# An antibody Fv against a helical site on RBAM_010030

A helical protein surface asks a binder to cover nonpolar side chains without stranding the polar groups beside them, which need either water or a hydrogen-bond partner. The target here, the UPF0342 protein RBAM_010030 from Bacillus velezensis, mixes methionines and aliphatic residues with many glutamines and glutamates.

Target sequence: MAVHFYDAAYDLEKALRNSDEYSRLRGLYDQVNADESAKRMFDNFRNVQLQLQQKQMSGEEITQEEVEQAQKTVALVQQHELISQLMEAEQRMSMLIGELNKIIMKPLEELYGSQQ

Starting Fv: VH: QVQLVESGGGVVRPGRSLRLSCAASGFPFVLYIMNWVRQAPGKGLEWVAYIRPFGGQKYYRDSVKGRFTISRDDSKNTLYLQMNSLRTEDTAVYYCARDLLYGPRPWDRGNNLGVWGLGTTVTVSS VL: DIVMTQSPLSLSVTPGEPASISCRSSQSLLHLNGKSYLDWYLQKPGHSPQLLIYLVSNRLSGVPDRFSGSGSGTEYTLKISRVEAEDVGVYYCMQSLLDQPTFGQGTKLEIK

Co-folded model of the target and the binder:
């Protein structure tokens, strides 16, 4: 019996949307964005991450002032119960996506890996 | 300036334990994925373990799982490797390596070992 | 685990001539996000490893443009267009697609 490739892909999307991991992530994301103080704190944290990521990729030196600012920002978000739970949920989602990628790539792994 | 300094290596008999430390400076350590990589004398590089920030997941190569524990103390900017039940095949120089900054999109993945320490030598022999 | 196989394991090159190092993975390194998770490292004699190229073809800042990376799927190549004395050392490919990164065995580059 042939598998309808796109039907299976939409079933996977539906399963992800209905998963506990997605439901928790969505709920925490909505709660953070609904709390103006939490949203401002989280957005600032994301901006610090983006700036440092750009410097890492370009090879630019991170200044001591930037290190201190990042440490202060991280301390604030880690002490914030809602934001810290959101970050935990984000890590769990990242792991789930990685596991799904392994499953999807398995047939190609078996085909090409056995030729080694 | 970014710096990683390993310590805690030594000569021990099989079955004993060692704890390696890596002191980090010049970057916001708390935001970075951190790795241990080892190199046996005259051999190639072998990844050992990494740890994500924010109480994140720890990953180990299969041959050290259950014997080694990676940990971090963000208040001290220090990475640790607790090595129990050491075997002669664990003999190597152990490097601390800074990985990617934990990104704003958690599904962005990969390892990018852009900064390395000088290493600390572990010798396990009878 | 993904096995990374390098060839050749040793390479002796006349200064000014090109060098090419191959790296083969036991499975595709392509992620759903469209990126391939293959990096290249150089360990010069007596030194710690250093990152040269990330995500197949991106040179790290400060790496000379004579180094280039290419490849897709399970096959990747590092090329040095004109080898210089400072390029001696051991070159490693590394995959970081899965939660256990793995290195190739290394390719020792020497000057004739």
């Amino acid at each position: 019996m042939a598998v309808h490739f796109y039907d299976a892909a939409y079933d996977l999307e539906k399963a992800l949307r209905n998963s506990d991991e997605y439901s928790r992530l969505r709920g925490l994301y909505d709660q953070v964005n609904a709390d103006e103080s939490a949203k401002r704190m989280f957005d600032n944290f994301r901006n610090v991450q983006l700036q440092l990521q750009q410097k890492q990729m370009s090879g630019e030196e991170i200044t001591q002032e930037e290190v201190e600012q990042a440490q202060k920002t991280v301390a604030l978000v880690q002490q914030h119960e809602l934001i810290s739970q959101l970050m935990e949920a984000e890590q769990r989602m990242s792991m789930l996506i990685g596991e799904l990628n392994k499953i999807i790539m398995k047939p190609l792994e078996e085909l090409y890996g056995s030729q080694q | 300036q970014v710096q990683l300094v390993e310590s805690g290596g030594g000569v021990v008999r099989p079955g004993r334990s060692l704890r390696l430390s890596c002191a980090a400076s010049g970057f916001p350590f708390v935001l970075y994925i951190m790795n241990w990589v080892r190199q046996a004398p005259g051999k190639g590089l072998e990844w050992v373990a990494y740890i994500r920030p924010f109480g994140g997941q720890k990953y180990y190569r299969d041959s050290v799982k259950g014997r080694f524990t990676i940990s971090r103390d963000d208040s001290k900017n220090t990475l640790y490797l607790q090595m129990n039940s050491l075997r002669t095949e664990d003999t190597a120089v152990y490097y601390c390596a800074r990985d990617l900054l934990y990104g704003p999109r958690p599904w962005d993945r990969g390892n990018n070992l852009g900064v390395w320490g000088l290493g600390t030598t572990v010798t396990v022999s009878s | 685990d993904i096995v990374m196989t390098q060839s050749p394991l040793s390479l002796s090159v006349t200064p000014g001539e090109p060098a090419s190092i191959s790296c083969r993975s036991s499975q595709s390194l392509l992620h759903l996000n469209g990126k391939s998770y293959l990096d290249w490292y150089l360990q010069k004699p007596g030194h710690s490893p250093q990152l040269l190229i990330y995500l197949v073809s991106n040179r790290l800042s400060g790496v000379p443009d004579r180094f280039s990376g290419s490849g897709s799927g399970t096959e990747y190549t590092l090329k040095i267009s004109r080898v210089e004395a400072e390029d001696v050392g051991v070159y490693y490919c590394m995959q970081s697609l899965l939660d256990q990164p793995t290195f190739g065995q290394g390719t020792k580059l020497e000057i004739k």

All structures and changes in binding described here come from computation, not experiment. H: and L: mark the binder's heavy and light chains, each numbered sequentially, and unprefixed residues belong to the target. Each variant is compared with its parent, the best design so far.

## Around the heavy-chain loops

The first variant, F to L at position H:54 in CDR-H2, is predicted to be tolerated. The phenylalanine lies against F45, V74, Q78 and M87. The smaller leucine keeps Q78, M87 and the backbone hydrogen bond to Q91, and new contacts elsewhere may offset its shorter reach. The parent stays.

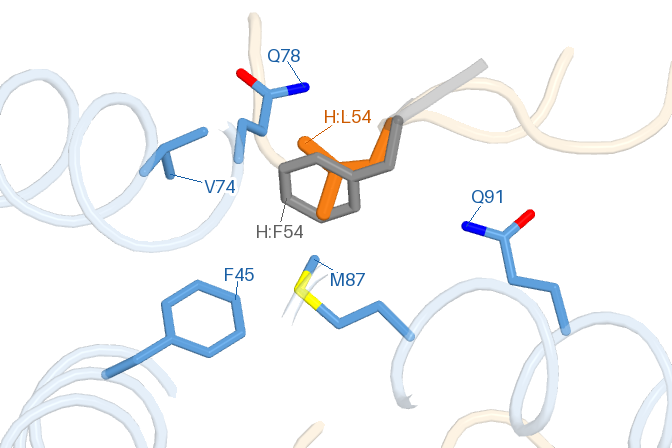
F to L at position H:54, with the old side chain gray, the new one orange, and target residues F45, V74, Q78, M87 and Q91 blue. In every panel, a dashed line is a polar contact in that particular model; only those that persist from model to model count as bonds in the text.

P to V at position H:104 in CDR-H3 leaves predicted binding about the same. Valine preserves the L50 contact and the backbone hydrogen bond to R46, and also rests against R46. Elsewhere, H:F54 loses its bond to Q91. The mutation is not kept.

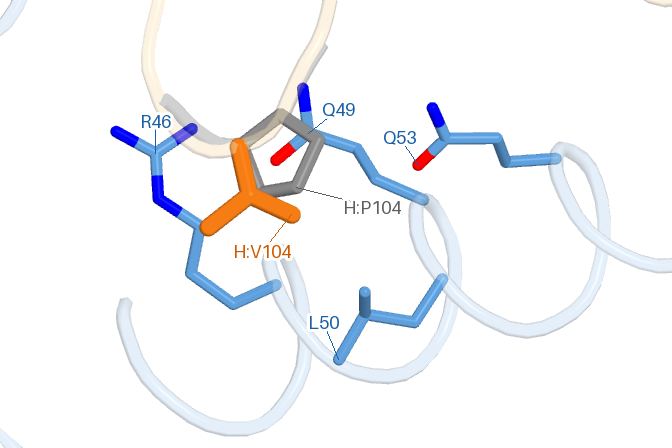
P to V at position H:104, beside R46, Q49, L50 and Q53.

Pairing F to L at position H:54 with P to I at position H:106 is predicted to be neutral, so the parent stands. Isoleucine adds M93 to proline's contacts with E90 and S94, while leucine gives up F45, V74 and M87. Gain and loss may cancel.

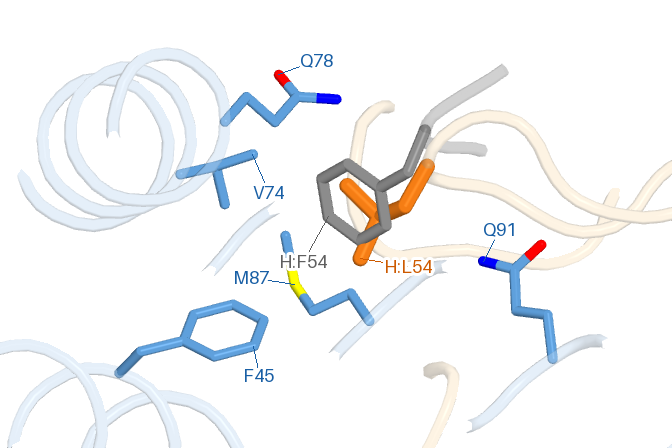
F to L at position H:54, among F45, V74, Q78 and M87.

The next variant combines P to I at position H:28, Q to Y at position H:57, Q to R at position L:27 and L to Q at position L:98. Predicted binding is essentially unchanged. H:I28 gains L52 and Q71, H:Y57 gains Q91 and R92, and L:R27 forms a salt bridge with E109, which L:Q98 only grazes. However, the pose shifts and H:F54 leaves V74, Q78 and Q91, possibly offsetting these gains. Nothing is carried forward.

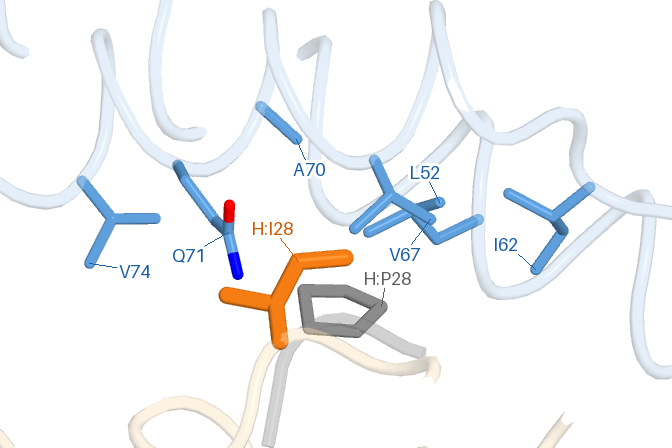
P to I at position H:28, with L52, V67, A70 and Q71.

G to N at position H:56 is predicted to be tolerated, and is not adopted. Glycine skims Q91, whereas asparagine finds no lasting partner. Neighbouring H:Q57 gains a hydrogen bond to Q91, while contacts with V67, L50 and E90 lapse in other loops.

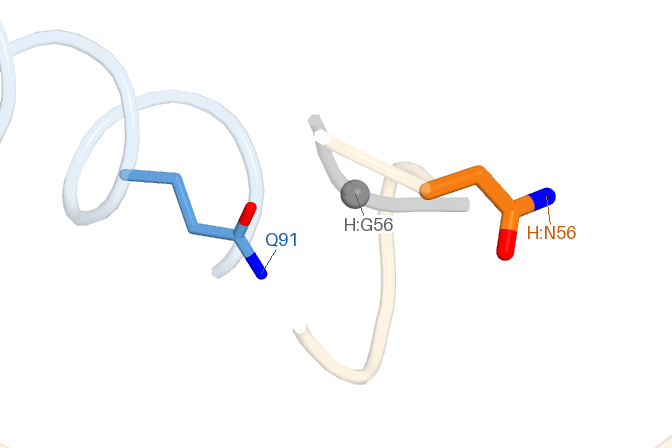
G to N at position H:56, near Q91.

With F to L at position H:54 and P to T at position H:104, the modelled interface neither improves nor deteriorates. Leucine keeps Q78 and Q91 but releases F45, V74 and M87. Threonine leans on R46, without proline's backbone bond or L50 contact. The starting design remains the parent.

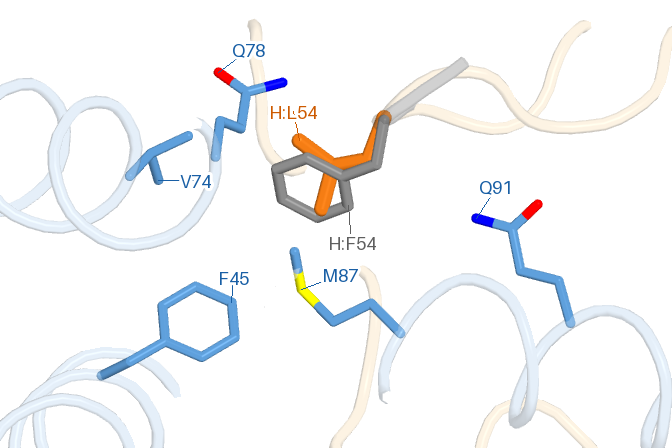
F to L at position H:54, shown with F45, V74, Q78 and M87.

## The light chain and CDR-H3

R to E at position H:52 together with H to F at position L:31 is predicted to strengthen binding. In CDR-L1, histidine only brushes N101, but phenylalanine covers I97, G98 and N101. Glycine leaves room on a helix face, which plausibly suits a flat, nonpolar ring. Neither residue at H:52 makes steady contact, so the ring is the likelier contributor, though the mutations are not tested separately. Both enter the parent.

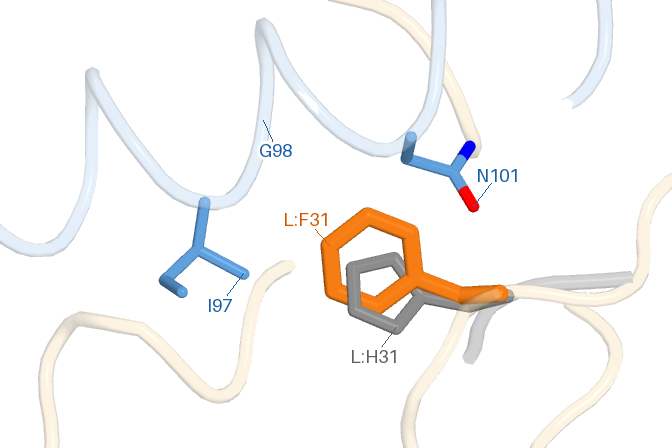
H to F at position L:31, beside I97, G98 and N101.

Y to R at position H:102, P to I at position H:106, L to Q at position L:98 and Q to P at position L:100 jointly make predicted binding slightly stronger. H:I106 reaches M93, a reasonable nonpolar match, but loses the backbone bond to S94. H:R102 gives up tyrosine's contacts with Q49 and Q91, L:Q98 loosens from K102, and L:P100 stays clear of the target. Meanwhile, backbone hydrogen bonds appear from H:L101 to Q56 and from H:R105 to S94. The small gain cannot be assigned to one mutation, and all four are carried forward.

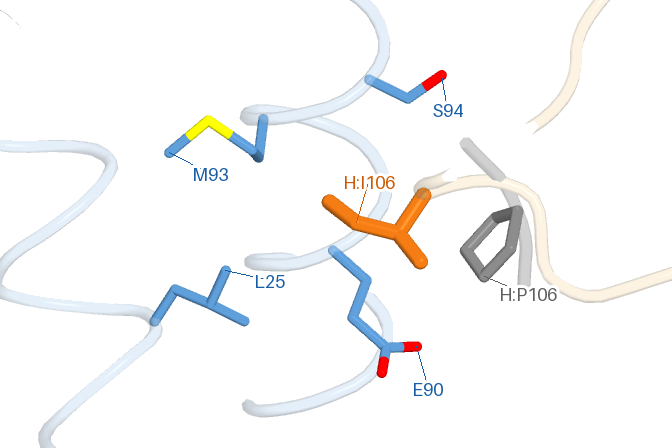
P to I at position H:106, with the old binder laid onto the new pose, near L25, E90, M93 and S94.

A variant carrying F to L at position H:54, L to H at position H:100, P to V at position H:104 and L to M at position H:113 has weaker predicted binding and is dropped. H:L54 loses V74 and M87, and H:H100 scarcely reaches Q56, where leucine rested. The backbone bonds from H:L101 and H:R105 also disappear. These losses may outweigh the new contacts of H:V104 with Q49 and Q53. H:M113 has no steady partner on the target.

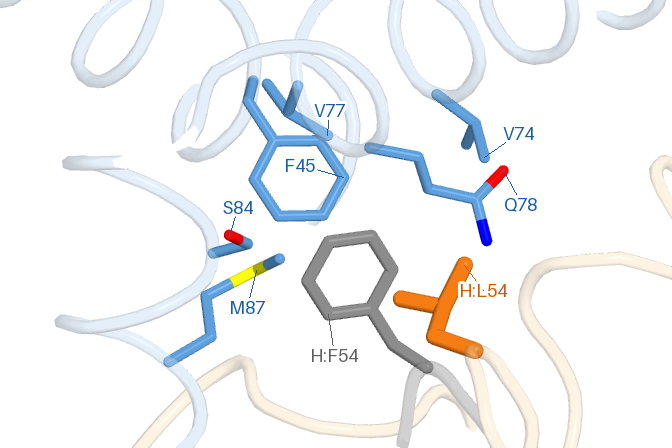
F to L at position H:54, with F45, V74, V77, Q78 and M87.

R to H at position H:105, L to F at position L:32 and Q to L at position L:98 are together predicted to be tolerated. L:F32 spreads over I97, L100, N101 and I104, and L:L98 regains K102, but H:H105 loses the backbone bond to S94. The broader light-chain contact brings no net predicted benefit, and the parent is retained.

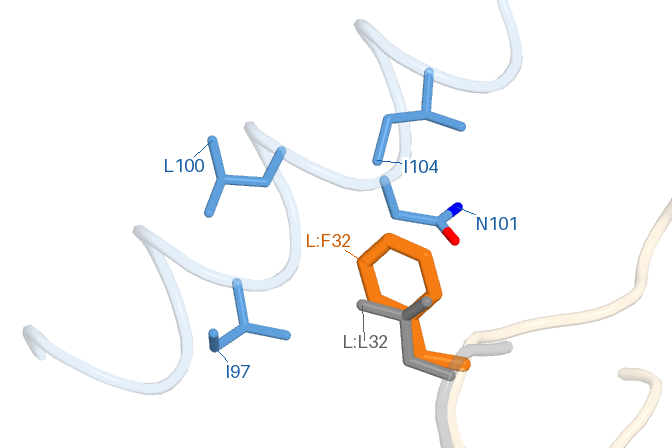
L to F at position L:32, beside target residues I97, L100, N101 and I104.

After G to Y at position H:26, L to Y at position H:100 and R to T at position H:105, the modelled interface deteriorates. Neither tyrosine finds a firm seat: H:Y26 loses glycine's faint contact with I62 and V67, and H:Y100 merely skims Q53 and Q56. H:T105 lacks the bond to S94. Any of these could contribute, and none is kept.

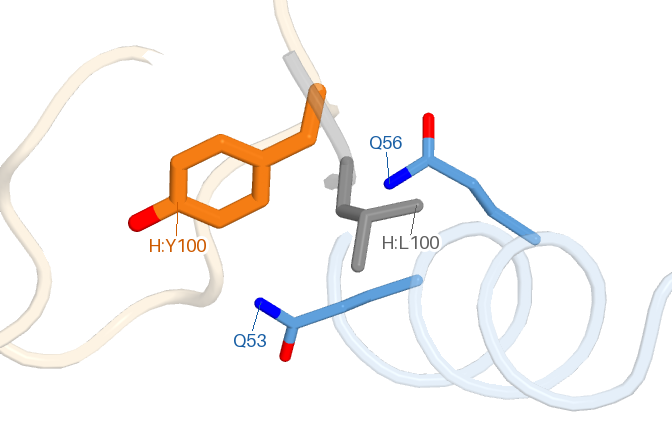
L to Y at position H:100, near Q53 and Q56.

On its own, L to M at position H:100 is predicted to weaken binding. Methionine meets M57 in place of Q56, and H:R105 loses its bond to S94. Like histidine and tyrosine, it fails to reproduce leucine's seat against Q56, suggesting that shape matters here as well as hydrophobicity. Leucine stays.

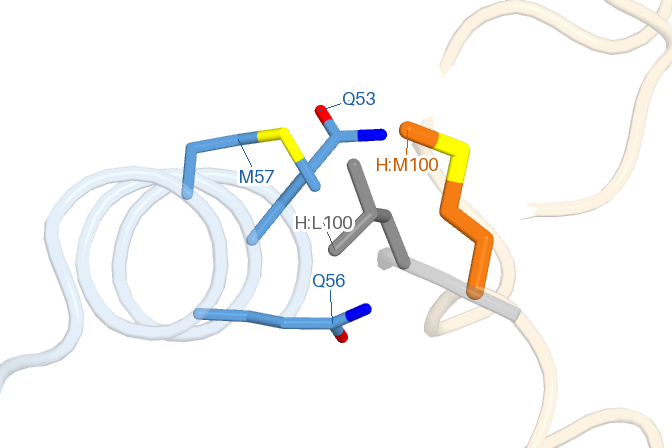
L to M at position H:100, with Q53, Q56 and M57.

The combination of R to S at position H:105, Q to Y at position L:27, F to Q at position L:31 and S to R at position L:61 is predicted to be damaging. L:Q31 abandons I97 and N101, and both H:105 and H:R109 lose hydrogen bonds to S94. L:Y27 trades E109 for M105 and L108, and L:R61 bonds to the S58 backbone, apparently without making up the difference. The variant is discarded.

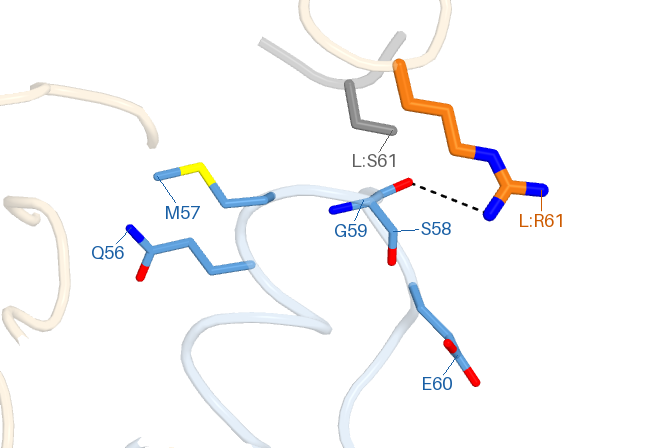
S to R at position L:61, beside M57, S58, G59 and E60.

## CDR-H2 and the middle of CDR-H3

F to L at position H:54, now alone on the current parent, makes predicted binding weaker and is not adopted. Leucine holds Q78 and M87 but loses V74, while CDR-H3 loses contacts with Q56 and S94. Because the same mutation is neutral in the starting design, its cost seems to depend on the surrounding loops.

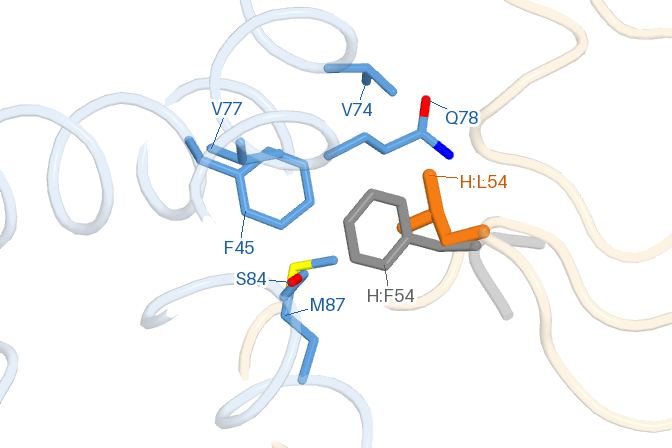
F to L at position H:54, among F45, V74, Q78, S84 and M87.

I to P at position H:106, R to Y at position H:109 and L to V at position L:97 are collectively predicted to weaken binding. Proline keeps E90 and M93 and gains a backbone bond to S94, and L:97 remains marginal at N101. Tyrosine loses arginine's hydrogen bond to the S94 backbone. That is one possible cause, although other loops also lose contacts with A70, V74 and Q78. The parent is unchanged.

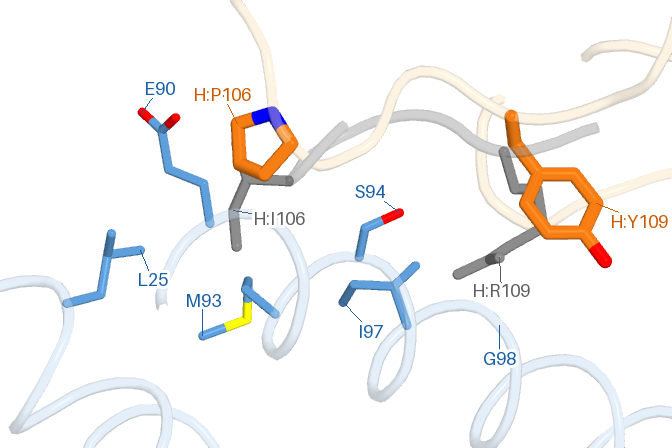
I to P at position H:106 and R to Y at position H:109, with E90, M93, S94, I97 and G98.

P to T at position H:104, this time alone, is predicted to be slightly advantageous and joins the parent. Both residues only graze R46, and H:P28 loses I62, so the contacts do not explain the gain.

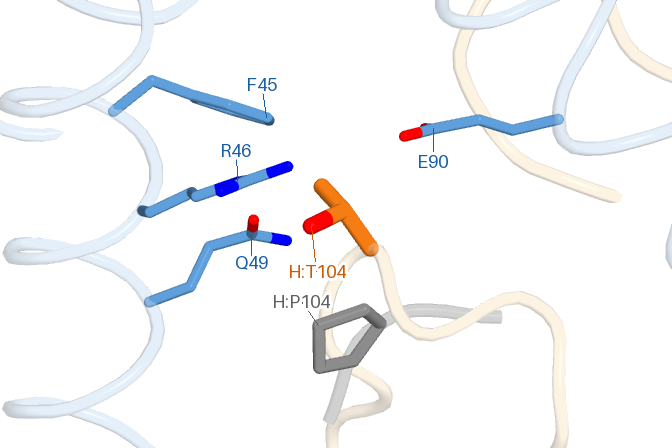
P to T at position H:104, near F45, R46, Q49 and E90.

With F to L at position H:54, G to L at position H:55 and Q to N at position H:57, the modelled interface improves. H:L54 retains F45 and Q78 while releasing V74 and M87. H:L55 reaches E88, perhaps along its methylene groups, where glycine had no steady contact, and H:N57 stays at the fringe of Q91. In CDR-H1, H:P28 regains I62 and H:V30 adds Q71. Wider coverage may compensate for the missing ring, but the credit belongs to the set, which is kept.

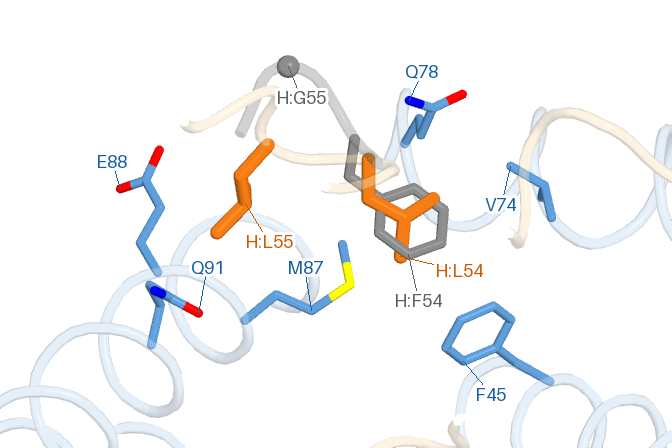
F to L at position H:54 and G to L at position H:55, with F45, V74, Q78, M87 and E88.

## The whole interface

This last variant is the best overall, with predicted binding far stronger than the starting design's and a confidently modelled interface.

Final Fv: VH: QVQLVESGGGVVRPGRSLRLSCAASGFPFVLYIMNWVRQAPGKGLEWVAYIEPLLGNKYYRDSVKGRFTISRDDSKNTLYLQMNSLRTEDTAVYYCARDLLRGTRIWDRGNNLGVWGLGTTVTVSS VL: DIVMTQSPLSLSVTPGEPASISCRSSQSLLFLNGKSYLDWYLQKPGHSPQLLIYLVSNRLSGVPDRFSGSGSGTEYTLKISRVEAEDVGVYYCMQSLQDPPTFGQGTKLEIK

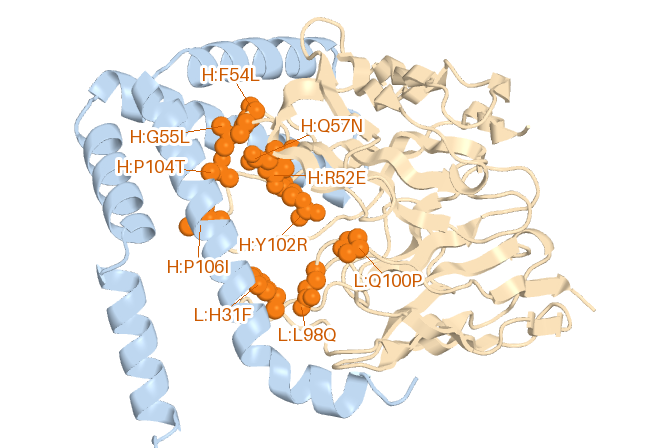
The final complex, with the target pale blue, the binder pale orange and side chains that differ from the start as orange spheres.

The predictions favor nonpolar side chains laid along the helices. H:P28, H:V30 and H:L31 cover the patch around F45, V67 and V74, while H:I106 meets E90 and M93, and H:W107 meets I97. They favor leucine at H:100 against Q56 and, on evidence from combined mutations, phenylalanine at L:31 over I97, G98 and N101. Leucine at H:54 is advantageous only in the variant that also has H:L55 and H:N57.

Hydrogen bonds involving backbone complete the modelled interface, linking H:L101 to Q56, H:R102 to Q49, H:I106 and H:R109 to S94, and L:L32 to N101. The predictions support keeping arginine at H:109 and slightly prefer threonine at H:104. They argue against replacing H:L100, removing the L:31 ring or disturbing CDR-H3 around S94, and they give no sign that extra contacts at the rim repay such losses.